Mutations in a minibinder against a DUF1843 protein

The target is a DUF1843 domain-containing protein from Methylobacteriaceae, possibly one domain of it: MRGYEGNAQVMADVATVIEQAQREGRDLATALRIARVTLAYVSGPEPEPDQARALEALDQQLRALSD

The starting design is a 94-residue minibinder: SLSKEERKAEFKELVKELFPNAPEKAIEIIVDIIDKLAKKNSPNVEKDVEEAEKELIEKLKNFGIPEKYVKARFSLSKVLVIRGLIAKVEAKLA

Predicted complex (target, then binder):
Amino acid sequence: MRGYEGNAQVMADVATVIEQAQREGRDLATALRIARVTLAYVSGPEPEPDQARALEALDQQLRALSD
Amino acid sequence: SLSKEERKAEFKELVKELFPNAPEKAIEIIVDIIDKLAKKNSPNVEKDVEEAEKELIEKLKNFGIPEKYVKARFSLSKVLVIRGLIAKVEAKLA
């Protein structure tokens, strides 16, 4: 119903992506990349602050998996 | 700092990864439906996303792609797409 309501909602939505990837047996990095690229596409070249926060959270998760 | 064309090309590559056996025409249909969804300014984003999913299912059926496969792939980003589009609509109304 609402956009992102701060960091807690972003983290809940990222967890949903993770859970769905696990149900489908997909690699987690691939699932997070899918979410990252799709959100970036729909957000456009000038994302709203809440969209930018979500993109950064996804980037942080992807960087953590690379380490 | 990617151009609109570069962003669409990056997204198209993702779609090919999600539907690796789909012909180019099917890939183009997917990208077109998501592009139309991204451009909507409707206040009922959840309905718009559900309608986009229905259209994907209907049109990809012509290429033999099962409904369950479409739903599984769309679900990976659906929550974030809904939230992102709501954020854009709310910013427009402010």

The site is mostly helical. Binder helices 1 and 2 lie against a largely nonpolar strip of target Ile34, Val37, Thr38, Tyr41 and Val42. Helix 4 shares that strip and also reaches target Asp13, Gln20, Arg26 and Gln51. All structures and outcomes here are computed predictions, untested by experiment.

1. The opening trial combines Leu18Met, Asp35Leu and Glu90Trp. Binder Leu18 rests on target Ile34, Asp35 hydrogen-bonds to target Tyr41, and Glu90 grazes target Arg2 and Gly3. For this binder, the combination is predicted to hinder binding, so the start remains the working design. The variant cannot be placed reliably, but leucine cannot make the aspartate's hydrogen bond, which may contribute.

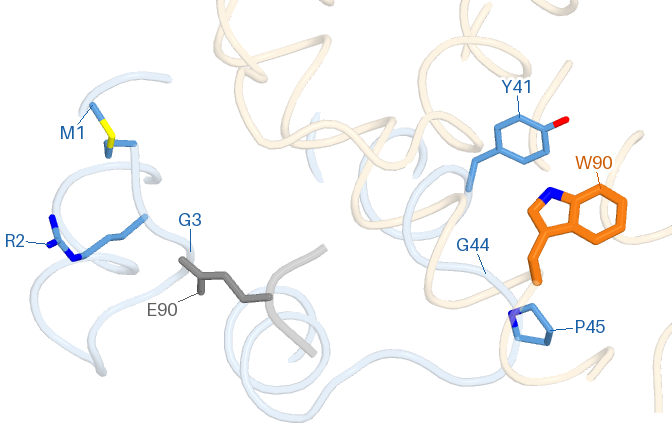
Glu90Trp is laid onto the earlier pose near target Met1, Arg2 and Gly3, with the old side chain gray, the new one orange and target residues blue. These views use one predicted model apiece and draw its polar contacts as dashes; only those that persist from model to model count as bonds in the text.

2. Leu18Met now comes with Ala87Leu and Glu90His. Leu18 contacts target Ile34, while Ala87 and Glu90 only brush the target around Gly3. Introducing these mutations is expected to leave affinity about the same, and they are not kept. No dependable pose shows what the new side chains do.

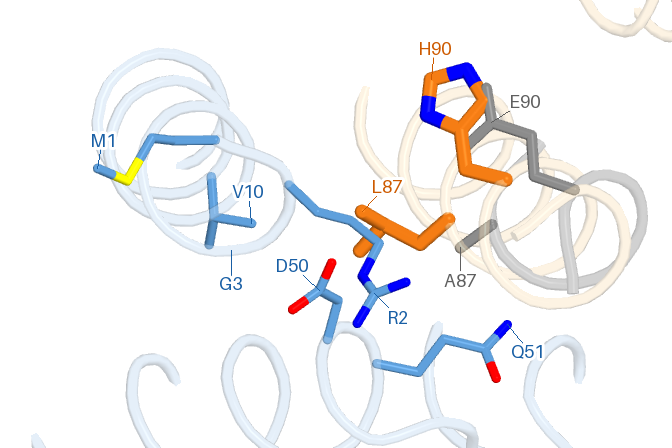
Ala87Leu and Glu90His are shown with target Arg2, Gly3, Val10 and Gln51.

3. Asp35Leu is paired with Val79Tyr, replacing the hydrogen-bond partner of target Tyr41 and a valine lying against target Asp13. The variant is predicted to lose affinity and is dropped. Its pose is uncertain. Both losses so far include Asp35Leu, which casts suspicion on that mutation without isolating it.

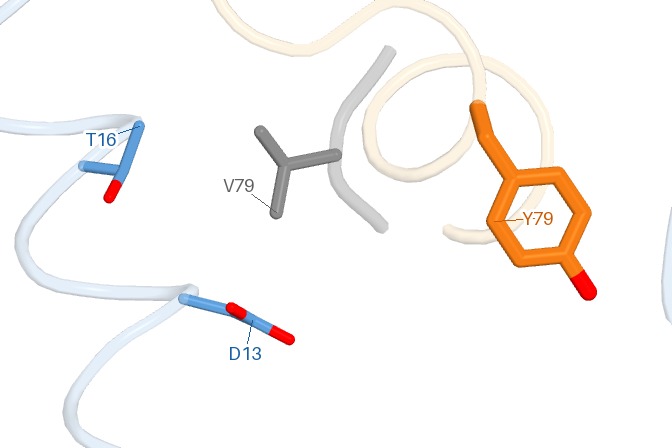
Val79Tyr is laid onto the earlier pose beside target Asp13 and Thr16.

4. Leu18Phe and Leu85Tyr put rings in place of a leucine on target Ile34 and another at the edge of target Val42 and Gln51. In the model, the pair hinders binding, and the working design stands. The rings may be too bulky, though without a trustworthy pose that is a guess.

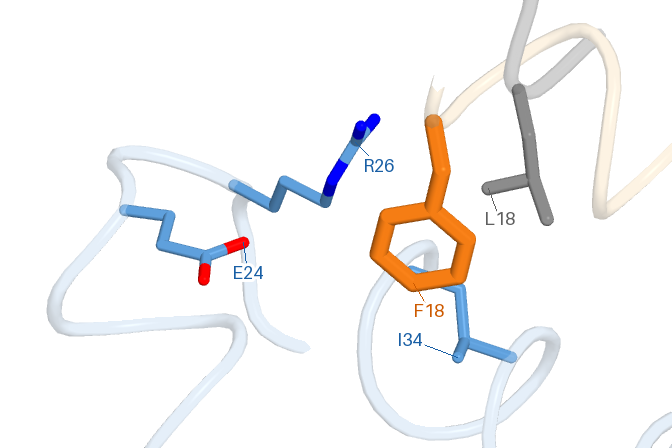
Leu18Phe is shown with target Glu24, Arg26 and Ile34.

5. Val79Ala and Arg83Lys alter neighbors of target Asp13. Val79 leans on it, while Arg83 forms a salt bridge with it, hydrogen-bonds to the target's Arg2 backbone and touches its Tyr4 and Gln9. Introducing both roughly preserves predicted affinity, and neither is adopted. Lysine retains the positive charge, which might suffice, but the geometry is unresolved.

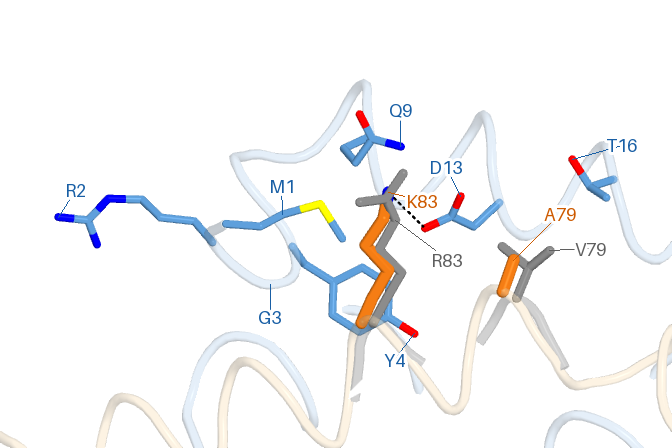
Arg83Lys and Val79Ala are shown with target Arg2, Tyr4, Gln9 and Asp13.

6. Gly84Ile adds a branched side chain where the binder backbone hydrogen-bonds to target Gln51. The variant is expected to lose affinity and is set aside. No reliable pose emerges; perhaps helix 4, as it sits in this design, cannot readily accommodate isoleucine.

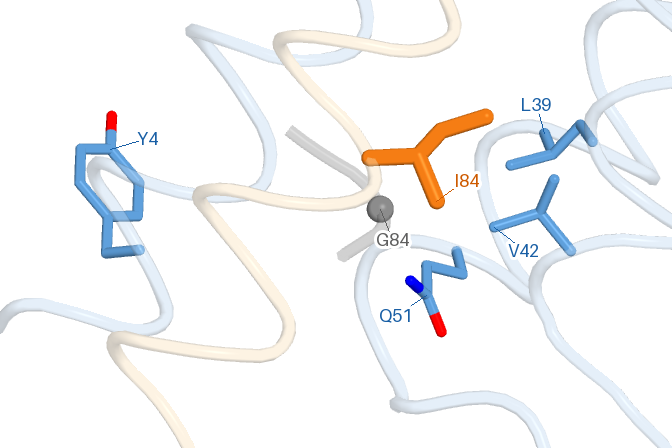
Gly84Ile is shown with target Tyr4, Leu39, Val42 and Gln51.

7. Ala87Arg lengthens a residue that skims target Gly3, Glu48, Asp50 and Gln51. For this binder, the mutation is computed to be about binding-neutral, and it is not kept. The arginine reaches target Val10, and binder Leu76 and Leu80 gain contacts, while binder Phe11, Leu18 and Ala38 lose some. These changes plausibly cancel.

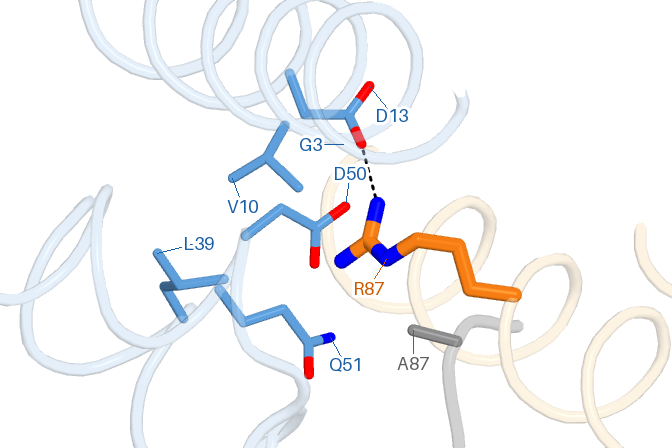
Ala87Arg is shown with target Gly3, Val10, Asp50 and Gln51.

8. Leu14Lys and Arg73Tyr come together. Leu14 covers target Ile34 and Val37, and Arg73 lies against target Arg26. Introducing the pair greatly raises predicted affinity, and this becomes the working design. Tyr73 packs against target Ile34 and hydrogen-bonds to target Thr38. Lys14 keeps only target Val37, while binder Leu18 gains target Arg33 and Val37. Trading repulsion between arginines for packing and a hydrogen bond is a likely explanation, although this trial does not separate the mutations.

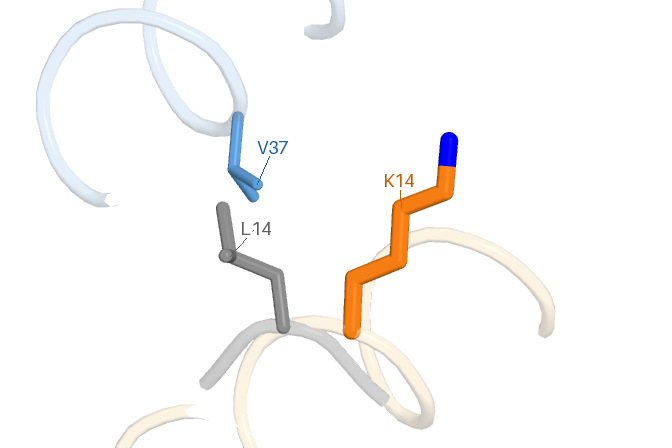
Leu14Lys is shown beside target Val37, with the old binder laid onto the new pose.

9. Glu13Asp accompanies Gly84Ile. Binder Glu13 has no lasting target contact, and Gly84 makes its backbone hydrogen bond to target Gln51. The variant is predicted to lose affinity and is discarded. Asp13 of the binder stays unengaged, while Ile84 meets target Tyr4, Leu39, Val42 and Gln51. The hydrogen bond disappears, as does the contact of binder Ala91 with target Glu48, so the added packing may not repay what it displaces.

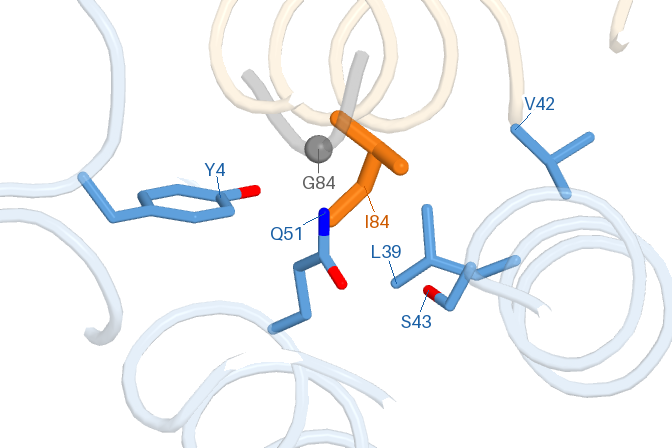
Gly84Ile is shown among target Tyr4, Leu39, Val42, Ser43 and Gln51.

10. This trial combines Ala9Lys, Lys14Leu and Gly84Ile. Binder Ala9 makes no steady contact, Lys14 touches target Val37, and Gly84 bonds to target Gln51. For this binder, the set is predicted to hinder binding severely, and it is rejected. Lys9 finds no steady partner, Leu14 regains target Ile34, and Ile84 touches target Leu39 while keeping the Gln51 bond. Binder Leu18 loses target Arg33 and Val37, but the contacts do not explain so large a loss.

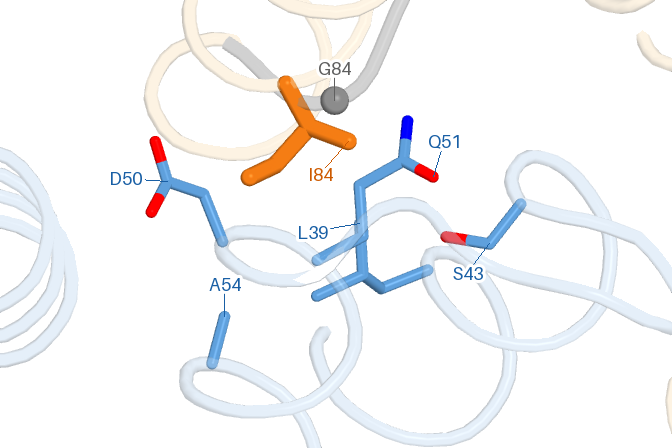
Gly84Ile is shown with target Leu39, Ser43, Gln51 and Ala54.

11. Ala72Asn and Tyr73Asn replace an alanine that just reaches target Arg26 and the tyrosine on target Ile34 and Thr38. Introducing them sharply lowers computed affinity, so the working design is unchanged. There is no convincing pose. Asparagine is probably too short and polar to stand in for the ring, though Ala72Asn may share the blame.

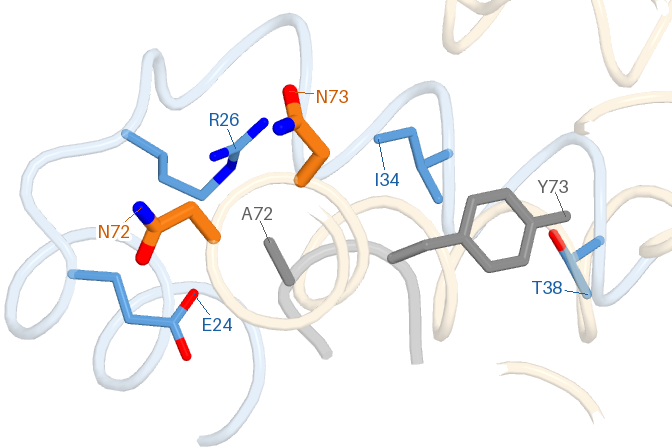
Tyr73Asn and Ala72Asn are laid onto the earlier pose near target Glu24, Arg26, Ile34 and Thr38.

12. Ser77Val changes a small polar residue now in only light contact with target Ile34, Ala35 and Thr38. The variant is expected to gain affinity and becomes the working design. Valine settles against target Ile34 and Thr38. Elsewhere, binder Leu80 gains target Leu39, and new hydrogen bonds join the binder's Ala72 backbone to target Arg26 and its Lys88 to the target's Glu46 backbone. A compact nonpolar side chain seems to fill this space better than serine.

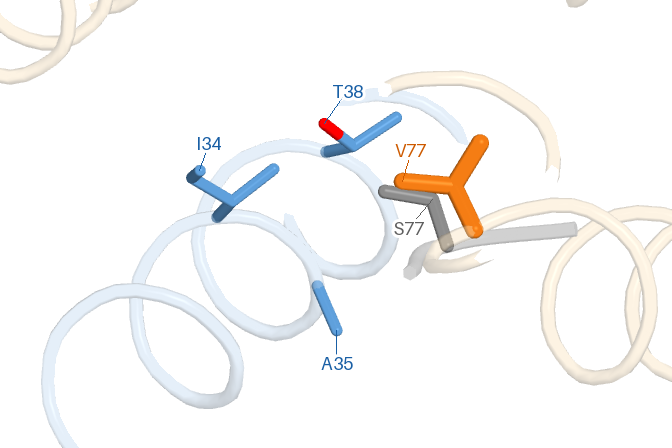
Ser77Val is shown with target Ile34, Ala35 and Thr38.

13. Glu13Asp, Lys14Leu and Gly84Ile are applied together. Binder Glu13 has no stable target partner, Lys14 rests on target Val37, and Gly84 bonds to target Gln51. In the model, the combination hinders binding, and it is not carried forward. The pose shifts, with binder Asp13 grazing target Arg33, Leu14 adding target Ile34, and Ile84 meeting target Leu39, Val42 and Ser43. Lost hydrogen bonds, to target Gln51 and from binder Arg7 to the target's Tyr41 backbone, may go uncompensated here.

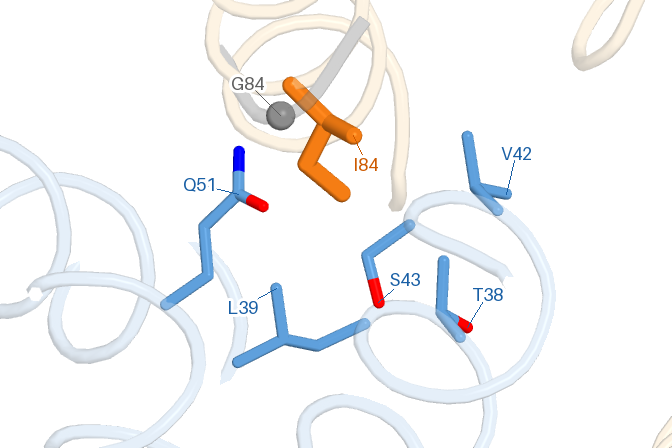
Gly84Ile is shown with target Thr38, Leu39, Val42, Ser43 and Gln51.

14. Val77Leu enlarges the side chain lying on target Ile34 and Thr38. Introducing it lowers predicted affinity, so valine stays. Leucine holds target Thr38 but loses Ile34, and binder Leu80 loses target Leu39. With both serine and leucine faring worse than valine, shape appears to matter here as well as hydrophobicity.

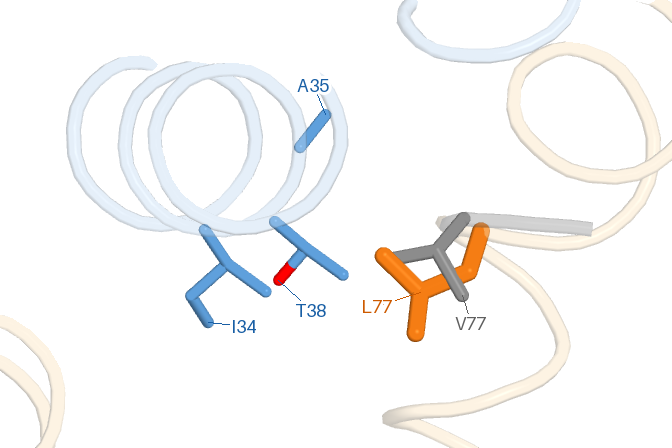
Val77Leu is shown with target Ile34, Ala35 and Thr38.

15. Lys14Leu alone restores the original residue where lysine touches target Val37. The variant is expected to keep about the affinity of the working design, which is retained. Leucine adds target Ile34, while other helix 1 contacts come and go. Either side chain can apparently supply the aliphatic surface needed, which points to Arg73Tyr as the main source of the gain in trial 8.

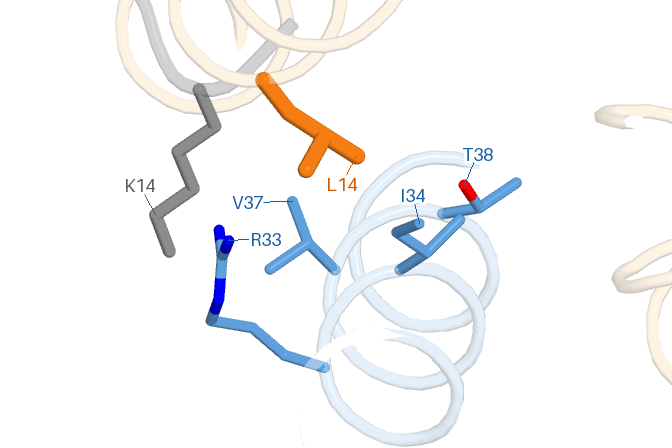
Lys14Leu is shown with target Arg33, Ile34, Val37 and Thr38, with the old binder laid onto the new pose.

16. Lys14Leu, Val79Pro and Gly84Ile are combined. Lys14 touches target Val37, Val79 lies on target Asp13 and Thr16, and Gly84 bonds to target Gln51. For this binder, the set is predicted to help binding, and it becomes the working design. The pose shifts: Leu14 spans target Arg33, Ile34 and Val37, Pro79 scarcely reaches target Asp13, and Ile84 packs against target Leu39, Val42 and Ser43. Binder Glu10 gains a salt bridge to target Arg36, although the hydrogen bonds lost in trial 13 are lost here too. That variant differs only in carrying Glu13Asp and lacking Val79Pro, so proline may adjust helix 4 in a way that suits the isoleucine. No trial tests the proline alone.

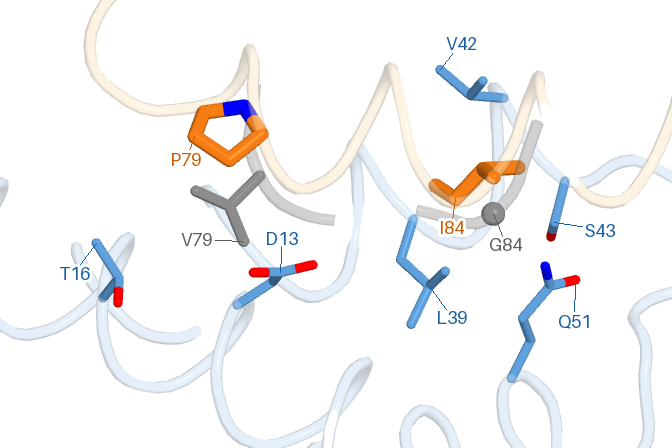
Gly84Ile and Val79Pro are shown with target Asp13, Thr16, Leu39, Val42 and Ser43.

The best design overall comes from trial 16 and is predicted to bind far better than the start. It carries Arg73Tyr, Ser77Val, Val79Pro and Gly84Ile, with position 14 back to leucine: SLSKEERKAEFKELVKELFPNAPEKAIEIIVDIIDKLAKKNSPNVEKDVEEAEKELIEKLKNFGIPEKYVKAYFSLVKPLVIRILIAKVEAKLA

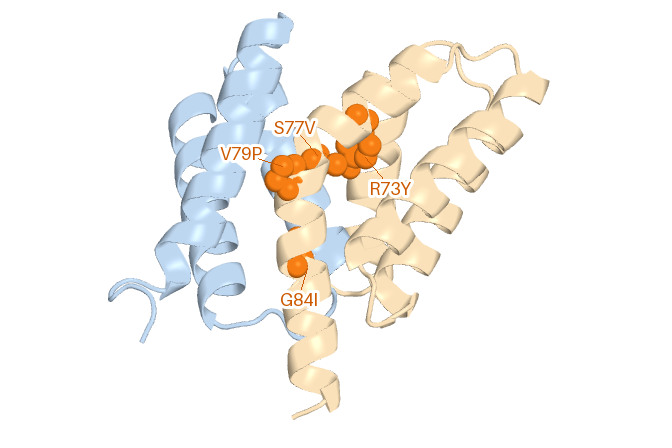
The final complex is shown with the target pale blue, the binder pale orange and the side chains that differ from the start as orange spheres.

Against this target, the predictions favor closely fitted nonpolar cover for its strip from Ile34 to Val42. The best-supported choices are tyrosine at binder position 73, hydrogen-bonded to target Thr38, and valine at 77, packed against the same threonine. Binder Phe11, Leu14 and Leu18 cover target Ile34, Val37 and Tyr41, with lysine also tolerated at 14, and helix 2 closes over target Tyr41. Binder Leu76 and Leu80 extend the packing to target Ala21 and Val17. Around this core, the modelled interface pairs opposite charges: binder Glu10 with target Arg36, Glu17 with target Arg33, and Arg83 with target Asp13.

The predictions disfavor serine or leucine at binder position 77. Less certainly, since the mutations came in groups, they disfavor arginine or asparagine at 73, leucine at 35, and aromatic rings at 18 and 85 together. Isoleucine at 84 is favored only in the company of Pro79 and Leu14; every other variant carrying it loses predicted affinity, even where it adds contacts.